The target was Glutaredoxin-C1 from Arabidopsis thaliana.

Target sequence: MGSMFSGNRMSKEEMEVVVNKAKEIVSAYPVVVFSKTYCGYCQRVKQLLTQLGATFKVLELDEMSDGGEIQSALSEWTGQTTVPNVFIKGNHIGGCDRVMETNKQGKLVPLLTEAGAIADNSSQL

Starting antibody, numbered sequentially along each chain: VH: EVQLLESGGGLVQPGGSLRLSCAASGIDLSGPSVMYWVRQAPGKGLEWIGSIDNIIGDITYYADSAKGRFTISRDNSKNTLYLQMNSLRAEDTAVYYCARDSGDDSPVMALWGQGTLVTVSS VL: DIQMTQSPSSLSASVGDRVTITCQASESIKHRLVAWYQQKPGKAPKLLIYRADNLESGVPSRFSGSGSGTDFTLTISSLQPEDFATYYCQQNGDLLEIILTFGGGTKVEIK

Computed backbone of the complex, before any changes:
């Protein structure tokens, strides 16, 4: 059962449960993208990661019964209220603007490689 | 306050060229966004002219009425969007607006400039 | 390109009336990517509704949107004098290719 607002908000205890769920999710995968299926910025982040050859986990919050609660928990935990919300090796990277900036600086591929989302060694026979 | 301001409109003869500017203030155009050009002929409805998507890299899209004649570009050092219009025709007479998405999960025209008038007449 | 057929092209109504404006798309609109704009004479358009039924911040709650597939509706529940304007629907048929079409507009005149 997903957490429901009591009235308009989760209790402190309910929020802590959902924050811990979000932390478990981001720890379970090298890259996690919290997304919505109708979000154009989300699609562009996923497109970039695919073009870079990364393996990543997507959670489409608009298709999850507790997606609203998870989004609220991410906001409480990270300060970011928006999607896409991207984590690499359990670390909060940010939204679309942060991901694109990190890529323009040449820092995104190294982060993905360190996380094991992209092959580090291209030696082949 | 975030604002868009168009300029560069005026009177031009058929076959001529004109470059419109859309100066942004309160936002940095180098950041990821979608921006638009929309026109409105006198007494007529809105017509989308083209888009520029700079989220991954500058990718432009044009209405059929603009393809091959109009070019959208940006100059980040001047925080300005441009519309280069060539081979102008009388039916290009319109108020030209620039617009920007909201930077959230929906690509819509959340912020509009006030428009600049282009008149194509001999 | 997706065509948007907006109706009616004009209407007259009294203060307090419920006003309904419709747009029909020539094909189904993915993700309900339809927006509604208000334009007053001599002014730039203003966004009212995005993604079919989401009210833009600062827009009065008497405005609402609905619809999916090919049929979309803007409703003003109780028309006010300041709602005299022309209203446009707009579709974005794809999240990645930003190719848009406006409806023809609906001029709302207040008696």
């Amino acid at each position: 059962m997903g957490s429901m607002f009591s009235g308009n908000r989760m209790s402190k205890e309910e929020m802590e449960v959902v924050v811990n769920k979000a932390k478990e999710i981001v720890s379970a995968y090298p890259v996690v993208v919290f997304s919505k299926t109708y979000c154009g910025y989300c699609q562009r982040v996923k497109q970039l990661l695919t073009q870079l050859g990364a393996t990543f986990k997507v959670l489409e919050l608009d298709e999850m019964s507790d997606g609203g609660e998870i989004q609220s928990a991410l906001s409480e935990w990270t300060g970011q209220t928006t999607v896409p919300n991207v984590f690499i090796k359990g670390n909060h990277i940010g939204g679309c603007d942060r991901v694109m900036e990190t890529n323009k600086q040449g820092k995104l591929v190294p982060l993905l490689t360190e996380a094991g989302a992209i092959a580090d060694n291209s030696s082949q026979l | 306050e975030v604002q868009l301001l168009e300029s560069g409109g005026g009177l031009v003869q058929p076959g001529g060229s004109l470059r419109l500017s859309c100066a942004a203030s309160g936002i940095d155009l180098s950041g990821p966004s979608v921006m638009y050009w929309v026109r409105q002929a006198p007494g007529k409805g809105l017509e989308w002219i083209g888009s520029i998507d700079n989220i991954i890299g500058d990718i432009t899209y044009y209405a059929d009425s603009a393809k091959g004649r109009f070019t959208i570009s940006r100059d980040n050092s001047k925080n300005t969007l441009y519309l280069q219009m060539n081979s102008l025709r009388a039916e290009d007479t319109a108020v030209y607006y620039c617009a920007r998405d909201s930077g959230d999960d929906s690509p819509v025209m959340a912020l509009w400039g006030q428009g600049t008038l282009v008149t194509v007449s001999s | 390109d997706i065509q948007m057929t907006q109706s009616p092209s004009s209407l007259s109504a009294s203060v307090g009336d419920r006003v309904t404006i419709t747009c029909q798309a020539s094909e189904s609109i993915k993700h309900r990517l339809v927006a509604w704009y208000q334009q007053k004479p001599g002014k730039a358009p203003k966004l009212l509704i995005y993604r079919a039924d989401n009210l833009e911040s600062g827009v009065p709650s008497r405005f609402s949107g609905s619809g999916s597939g090919t049929d979309f509706t803007l409703t003003i529940s109780s028309l006010q004098p300041e709602d005299f304007a022309t209203y446009y629907c707009q579709q974005n048929g794809d999240l990645l290719e930003i190719i848009l079409t406006f409806g023809g507009g609906t001029k709302v005149e207040i008696k």

Every structure here, and every gain, loss or neutral result, is a computed estimate rather than a measurement.

The first mutant put arginine in place of heavy-chain Gly31, in CDR-H1, and isoleucine in place of heavy-chain Ser106, in CDR-H3. Neither original residue made a steady contact with the target. Predicted binding was improved, and this became the parent sequence. The arginine formed a salt bridge with the target's Asp97, while the isoleucine lay against the target's Gly40, Tyr41 and Arg44. Charge pairing and added nonpolar contact may both have helped.

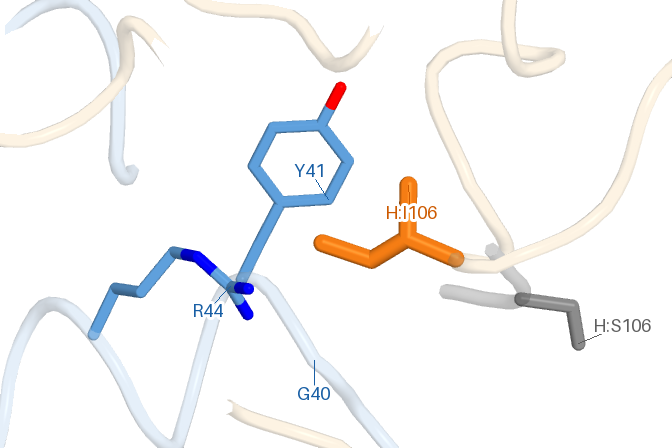
Isoleucine in place of heavy-chain Ser106, with the old side chain gray, the new one orange, and target Gly40, Tyr41 and Arg44 blue. Throughout, dashed lines are the polar contacts of just the one model drawn; the discussion ignores those that don't recur across predictions.

Next came aspartate in place of heavy-chain Ile106, giving up those nonpolar contacts, and tyrosine in place of light-chain Leu95. This CDR-L3 leucine touched the target's Tyr38, Gly40 and Gln43, and made a backbone hydrogen bond to its Arg44. The mutant was predicted to bind far worse and was dropped. It could not be placed reliably on the target, so a poorly accommodated charge and an oversized ring were only possible explanations.

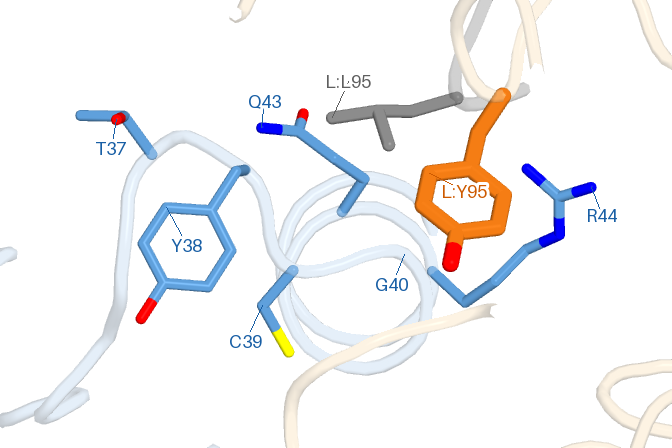
Tyrosine in place of light-chain Leu95, with target Tyr38, Gly40, Gln43 and Arg44.

Aspartate in place of heavy-chain Ile106 was then paired with asparagine in place of heavy-chain Asp101, a CDR-H3 residue hydrogen-bonded to the target's Tyr41. The predicted loss was large, again without a trustworthy pose. The shared aspartate was the natural suspect, since burying a charge is costly, but it was never tested alone.

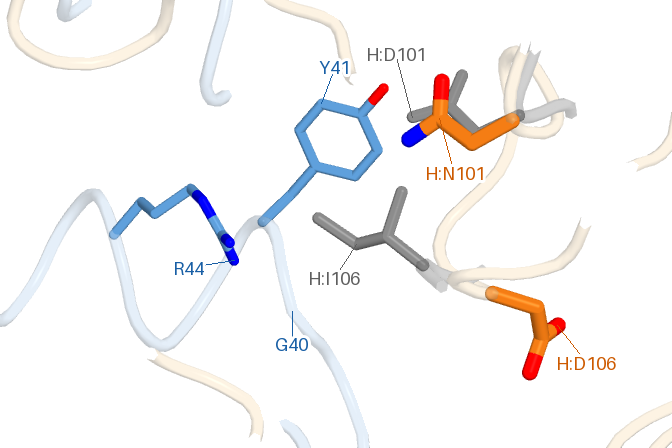
Aspartate in place of heavy-chain Ile106 and asparagine in place of heavy-chain Asp101, with target Gly40, Tyr41 and Arg44.

Another mutant had asparagine in place of heavy-chain Ser33, which grazed the target's Tyr41, and glutamate in place of heavy-chain Asp53, a CDR-H2 residue salt-bridged to the target's Arg44. It was predicted to bind better and became the parent sequence. The glancing contact and the salt bridge both remained. Glutamate's longer reach may have suited the arginine, but the contacts showed no clear reason for the gain.

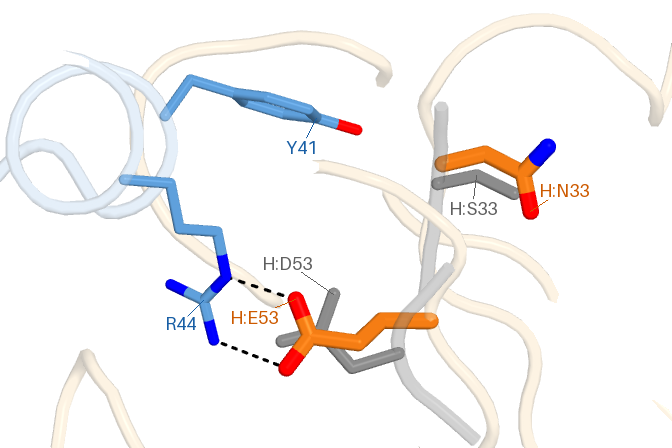
Glutamate in place of heavy-chain Asp53 and asparagine in place of heavy-chain Ser33, with target Tyr41 and Arg44.

Within CDR-H3, glutamate went in place of heavy-chain Asp101, the partner of the target's Tyr41, and alanine in place of heavy-chain Asp105, which brushed the target's Tyr38. Predicted binding was reduced, so neither was kept. The glutamate preserved the hydrogen bond, and the alanine met the target's Gly40 and Tyr41. Heavy-chain Pro32 gained a backbone hydrogen bond to that tyrosine, while light-chain Leu96 lost one to the target's Arg44. This exchange did not readily explain the loss.

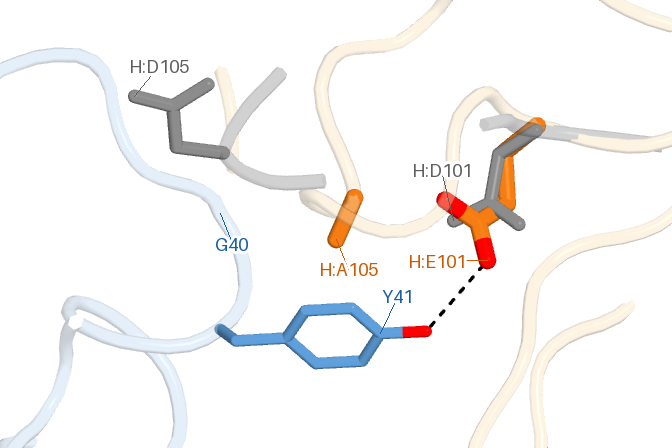
Alanine in place of heavy-chain Asp105 and glutamate in place of heavy-chain Asp101, with target Gly40 and Tyr41.

Leucine in place of heavy-chain Ile106, which had no steady contact in this parent sequence, came with lysine in place of light-chain Leu95, which covered the target's Tyr38 through Gly40 and Gln43. The result was a predicted loss. The new leucine reached the target's Tyr38, but the lysine only skimmed Gln43 and Arg44 and lacked the old backbone hydrogen bond. Trading a well-seated nonpolar side chain for a positive charge near an arginine was the likelier cause.

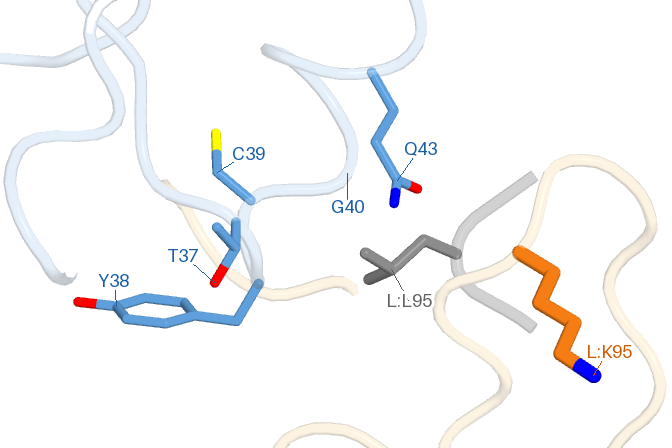
Lysine in place of light-chain Leu95, with target Tyr38, Cys39, Gly40 and Gln43.

The following mutant carried isoleucine in place of heavy-chain Arg31, the partner of the target's Asp97, and arginine in place of heavy-chain Ile56. That CDR-H2 isoleucine rested on the target's Arg44, Gln47, Leu48 and Met100. Predicted binding was sharply reduced. The salt bridge disappeared, and although the new arginine hydrogen-bonded to the target's Gln47, it left Leu48 and Met100 and sat close to the like-charged Arg44. Lost attraction, added repulsion and poorer nonpolar contact could all have contributed.

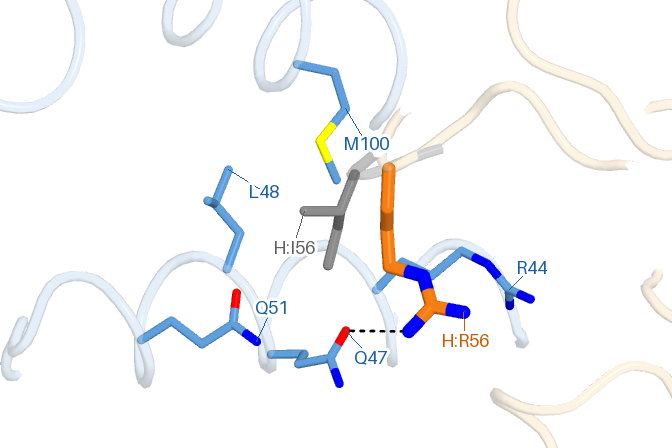
Arginine in place of heavy-chain Ile56, with target Arg44, Gln47, Leu48 and Met100.

Leucine was then tried in place of heavy-chain Ile55, which contacted the target's Tyr41, Arg44 and Met100, along with serine in place of light-chain Arg51, a CDR-L2 residue against the target's Tyr38. This mutant was predicted to bind much worse. The serine still touched the target's Tyr38, but the leucine no longer reached Met100. Isoleucine's branching may have fitted that spot better, though serine's small size could also have mattered.

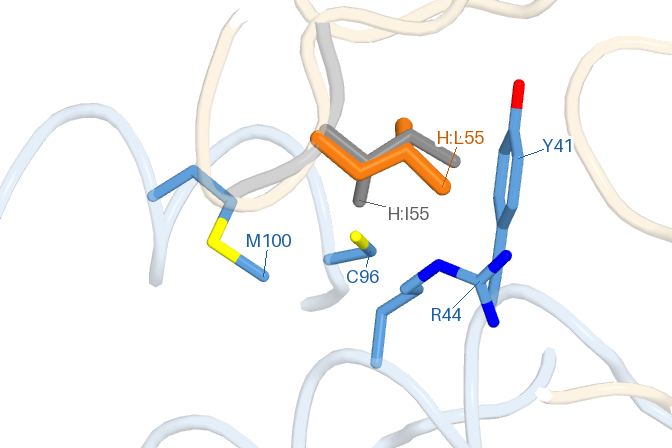
Leucine in place of heavy-chain Ile55, with target Tyr41, Arg44 and Met100.

Glutamate in place of heavy-chain Gly57 and phenylalanine in place of heavy-chain Pro107 altered two positions with no steady hold on the target. The pair brought a predicted gain and was carried into the parent sequence. The glutamate made no lasting contact, whereas the CDR-H3 phenylalanine settled against the target's Gly40, Tyr41 and Arg44. The ring was the more plausible contributor, since a flat aromatic group can lie close over a glycine and interact well with tyrosine and arginine.

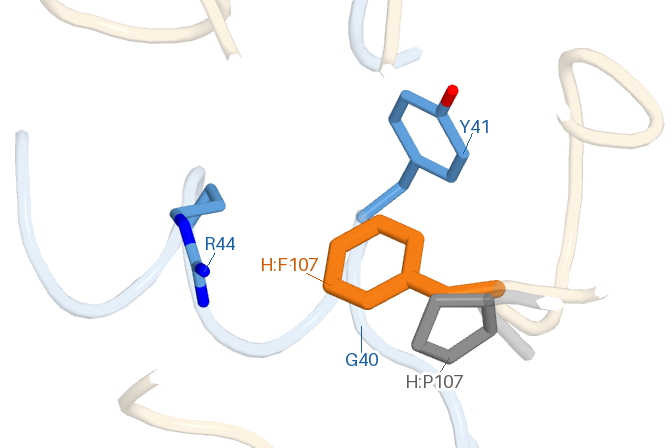
Phenylalanine in place of heavy-chain Pro107, with target Gly40, Tyr41 and Arg44.

Heavy-chain Arg31 now bridged to both Asp97 and Glu101 of the target. Asparagine in its place was combined with tryptophan in place of heavy-chain Ile56, still seated on the target's Arg44, Gln47, Leu48 and Met100. Predicted binding was reduced. Both salt bridges vanished, and the tryptophan traded the target's Arg44 for Gln51, while neighboring heavy-chain Ile55 lost the target's Met100. The missing charge, the ring's bulk, or both may have been responsible.

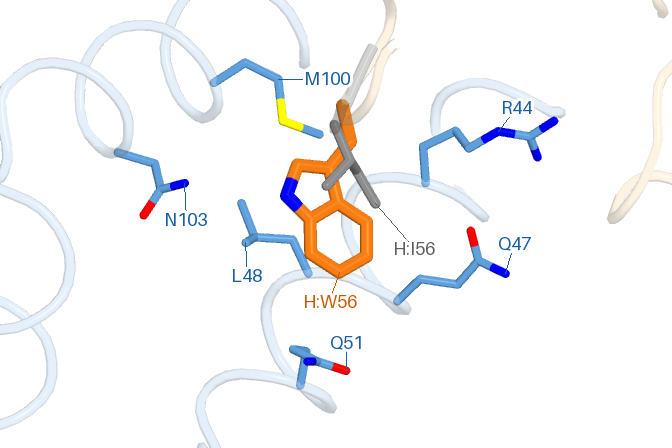
Tryptophan in place of heavy-chain Ile56, with target Gln47, Leu48, Gln51 and Met100.

Isoleucine in place of light-chain Asn54 and aspartate in place of light-chain Glu97 changed two residues that lacked steady contacts. Predicted binding was unchanged, and the parent sequence stayed. The isoleucine only brushed the target's Tyr38 and the aspartate found no partner, suggesting that both were too peripheral to matter.

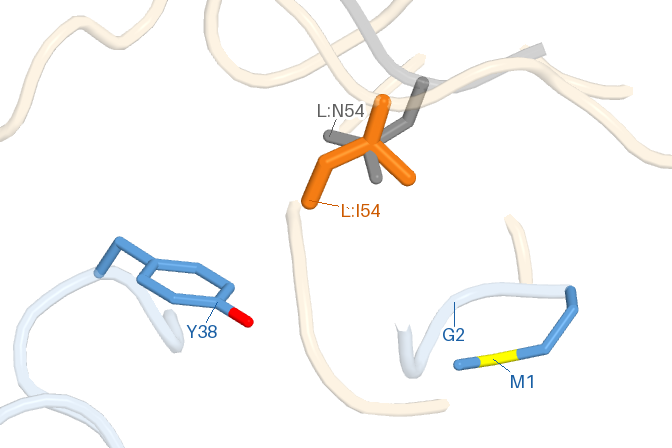
Isoleucine in place of light-chain Asn54, with target Met1, Gly2 and Tyr38.

Tyrosine went in place of heavy-chain Ile106, which now leaned on the target's Tyr38, and glutamate in place of light-chain Leu96, which touched the target's Gln43 and hydrogen-bonded to its Arg44 through the backbone. The mutant was predicted to bind about equally well and was not adopted. The tyrosine grazed the target's Gly40 and Tyr41, and the glutamate kept the backbone bond, which may explain why a very different side chain was tolerated.

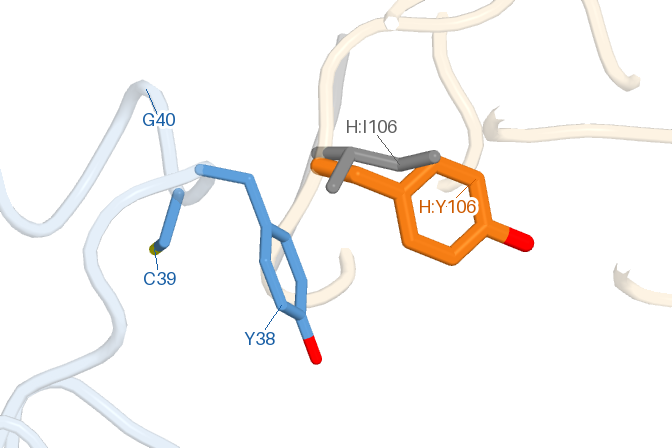
Tyrosine in place of heavy-chain Ile106, with target Tyr38, Cys39 and Gly40.

Isoleucine in place of heavy-chain Ser30 was tested with valine in place of light-chain Ile98. The originals lightly touched the target's Lys104 and Arg44, respectively. There was no predicted gain or loss. Both contacts stayed marginal, probably offering little surface to bury.

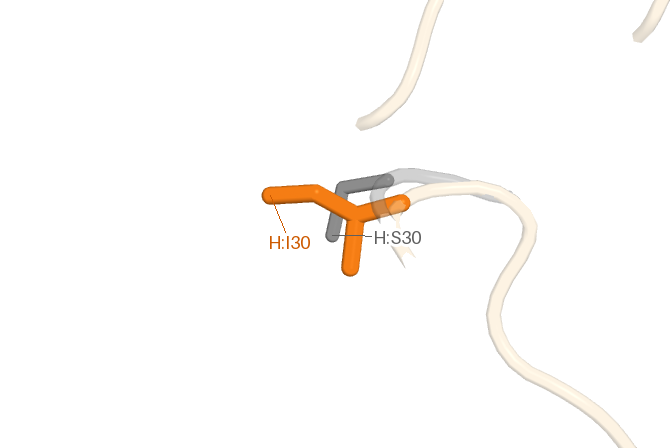
Isoleucine in place of heavy-chain Ser30, with no target residue near enough to be drawn.

Valine in place of heavy-chain Asp101 removed the side chain hydrogen-bonded to the target's Tyr41, while aspartate in place of light-chain Ile98 put a charge at the fringe of the target's Arg44. Predicted binding held level, so the parent sequence was retained. The new aspartate formed a salt bridge with that arginine, but heavy-chain Phe107 lost contact with it, and the valine only skimmed the target's Tyr41. Gains and losses may have cancelled.

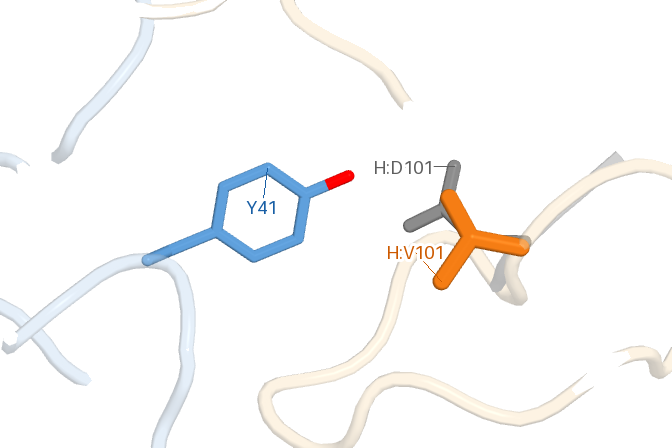
Valine in place of heavy-chain Asp101, with target Tyr41.

Another mutant shortened two side chains, with glycine in place of heavy-chain Asn33, at the edge of the target's Tyr41, and valine in place of heavy-chain Ile106, against the target's Tyr38. Predicted binding was unchanged. Both contacts persisted, suggesting that neither needed the larger side chain.

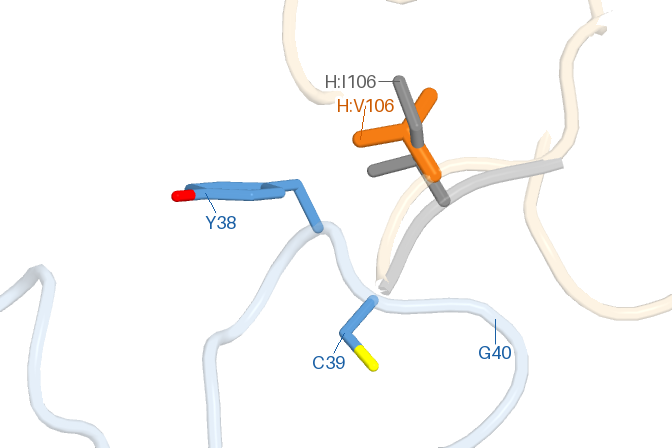
Valine in place of heavy-chain Ile106, with target Tyr38, Cys39 and Gly40.

In CDR-L1, arginine went in place of light-chain His31, which lay against the target's Thr37 and Tyr38, and methionine in place of light-chain Leu33, which grazed that tyrosine. The predicted effect was neutral. The arginine kept only the target's Thr37 and the methionine remained marginal, while heavy-chain contacts were both gained and lost, perhaps evening out.

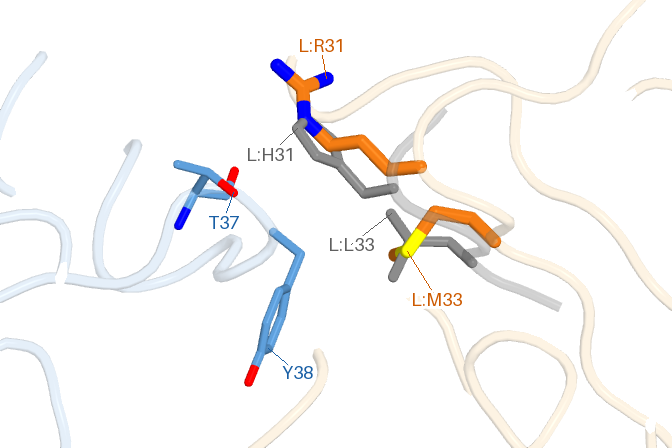
Arginine in place of light-chain His31 and methionine in place of light-chain Leu33, with target Thr37 and Tyr38.

Isoleucine was put in place of both light-chain Leu33, at the margin of the target's Tyr38, and light-chain Arg51, which lay against that ring and hydrogen-bonded to it. This mutant was predicted to bind about as well as the parent sequence and was set aside. The hydrogen bond went but contact with the ring remained, hinting that bulk at light-chain position 51 mattered more than charge.

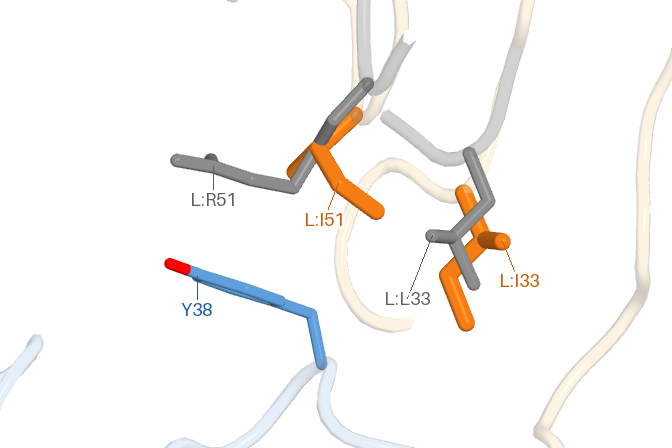
Isoleucine in place of light-chain Arg51 and Leu33, with target Tyr38.

The best design was therefore the mutant that introduced heavy-chain Glu57 and Phe107, on top of heavy-chain Arg31, Asn33, Glu53 and Ile106. Its modelled interface was confident, and it was predicted to bind far better than the starting antibody.

Final sequence: VH: EVQLLESGGGLVQPGGSLRLSCAASGIDLSRPNVMYWVRQAPGKGLEWIGSIENIIEDITYYADSAKGRFTISRDNSKNTLYLQMNSLRAEDTAVYYCARDSGDDIFVMALWGQGTLVTVSS VL: DIQMTQSPSSLSASVGDRVTITCQASESIKHRLVAWYQQKPGKAPKLLIYRADNLESGVPSRFSGSGSGTDFTLTISSLQPEDFATYYCQQNGDLLEIILTFGGGTKVEIK

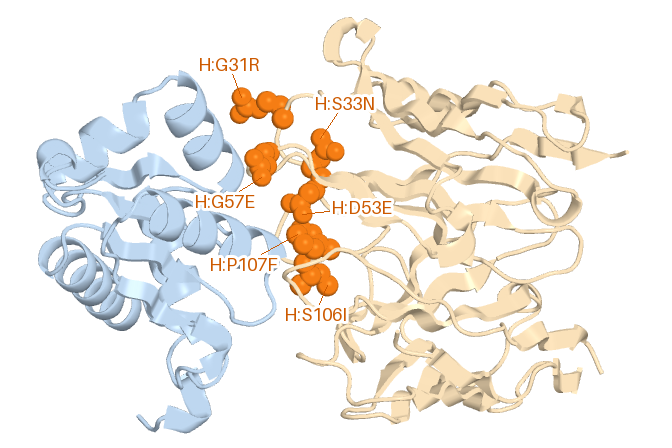
The final complex, with the target pale blue, the antibody pale orange and the changed side chains as orange spheres.

Taken together, the predictions favored close nonpolar contact around the target's Tyr38, Gly40, Tyr41, Arg44 and Met100, flanked by complementary charges. That meant an aromatic ring at heavy-chain position 107, isoleucines at heavy-chain 55 and 56, and leucine at light-chain 95. Arginine at heavy-chain 31 suited the target's Asp97 and Glu101, although the bridge to Glu101 came and went without a predicted loss. Glutamate at heavy-chain 53 paired with the target's Arg44. Heavy-chain 106 accepted isoleucine, valine or tyrosine, and light-chain 51 appeared to need a sizeable side chain against the target's Tyr38.

The predictions disfavored aspartate at heavy-chain 106, positive charges close to the target's Arg44, removal of heavy-chain Arg31, and reshaping of the well-seated isoleucines and leucine. Because changes always came in pairs, these preferences remained inferences about the individual positions.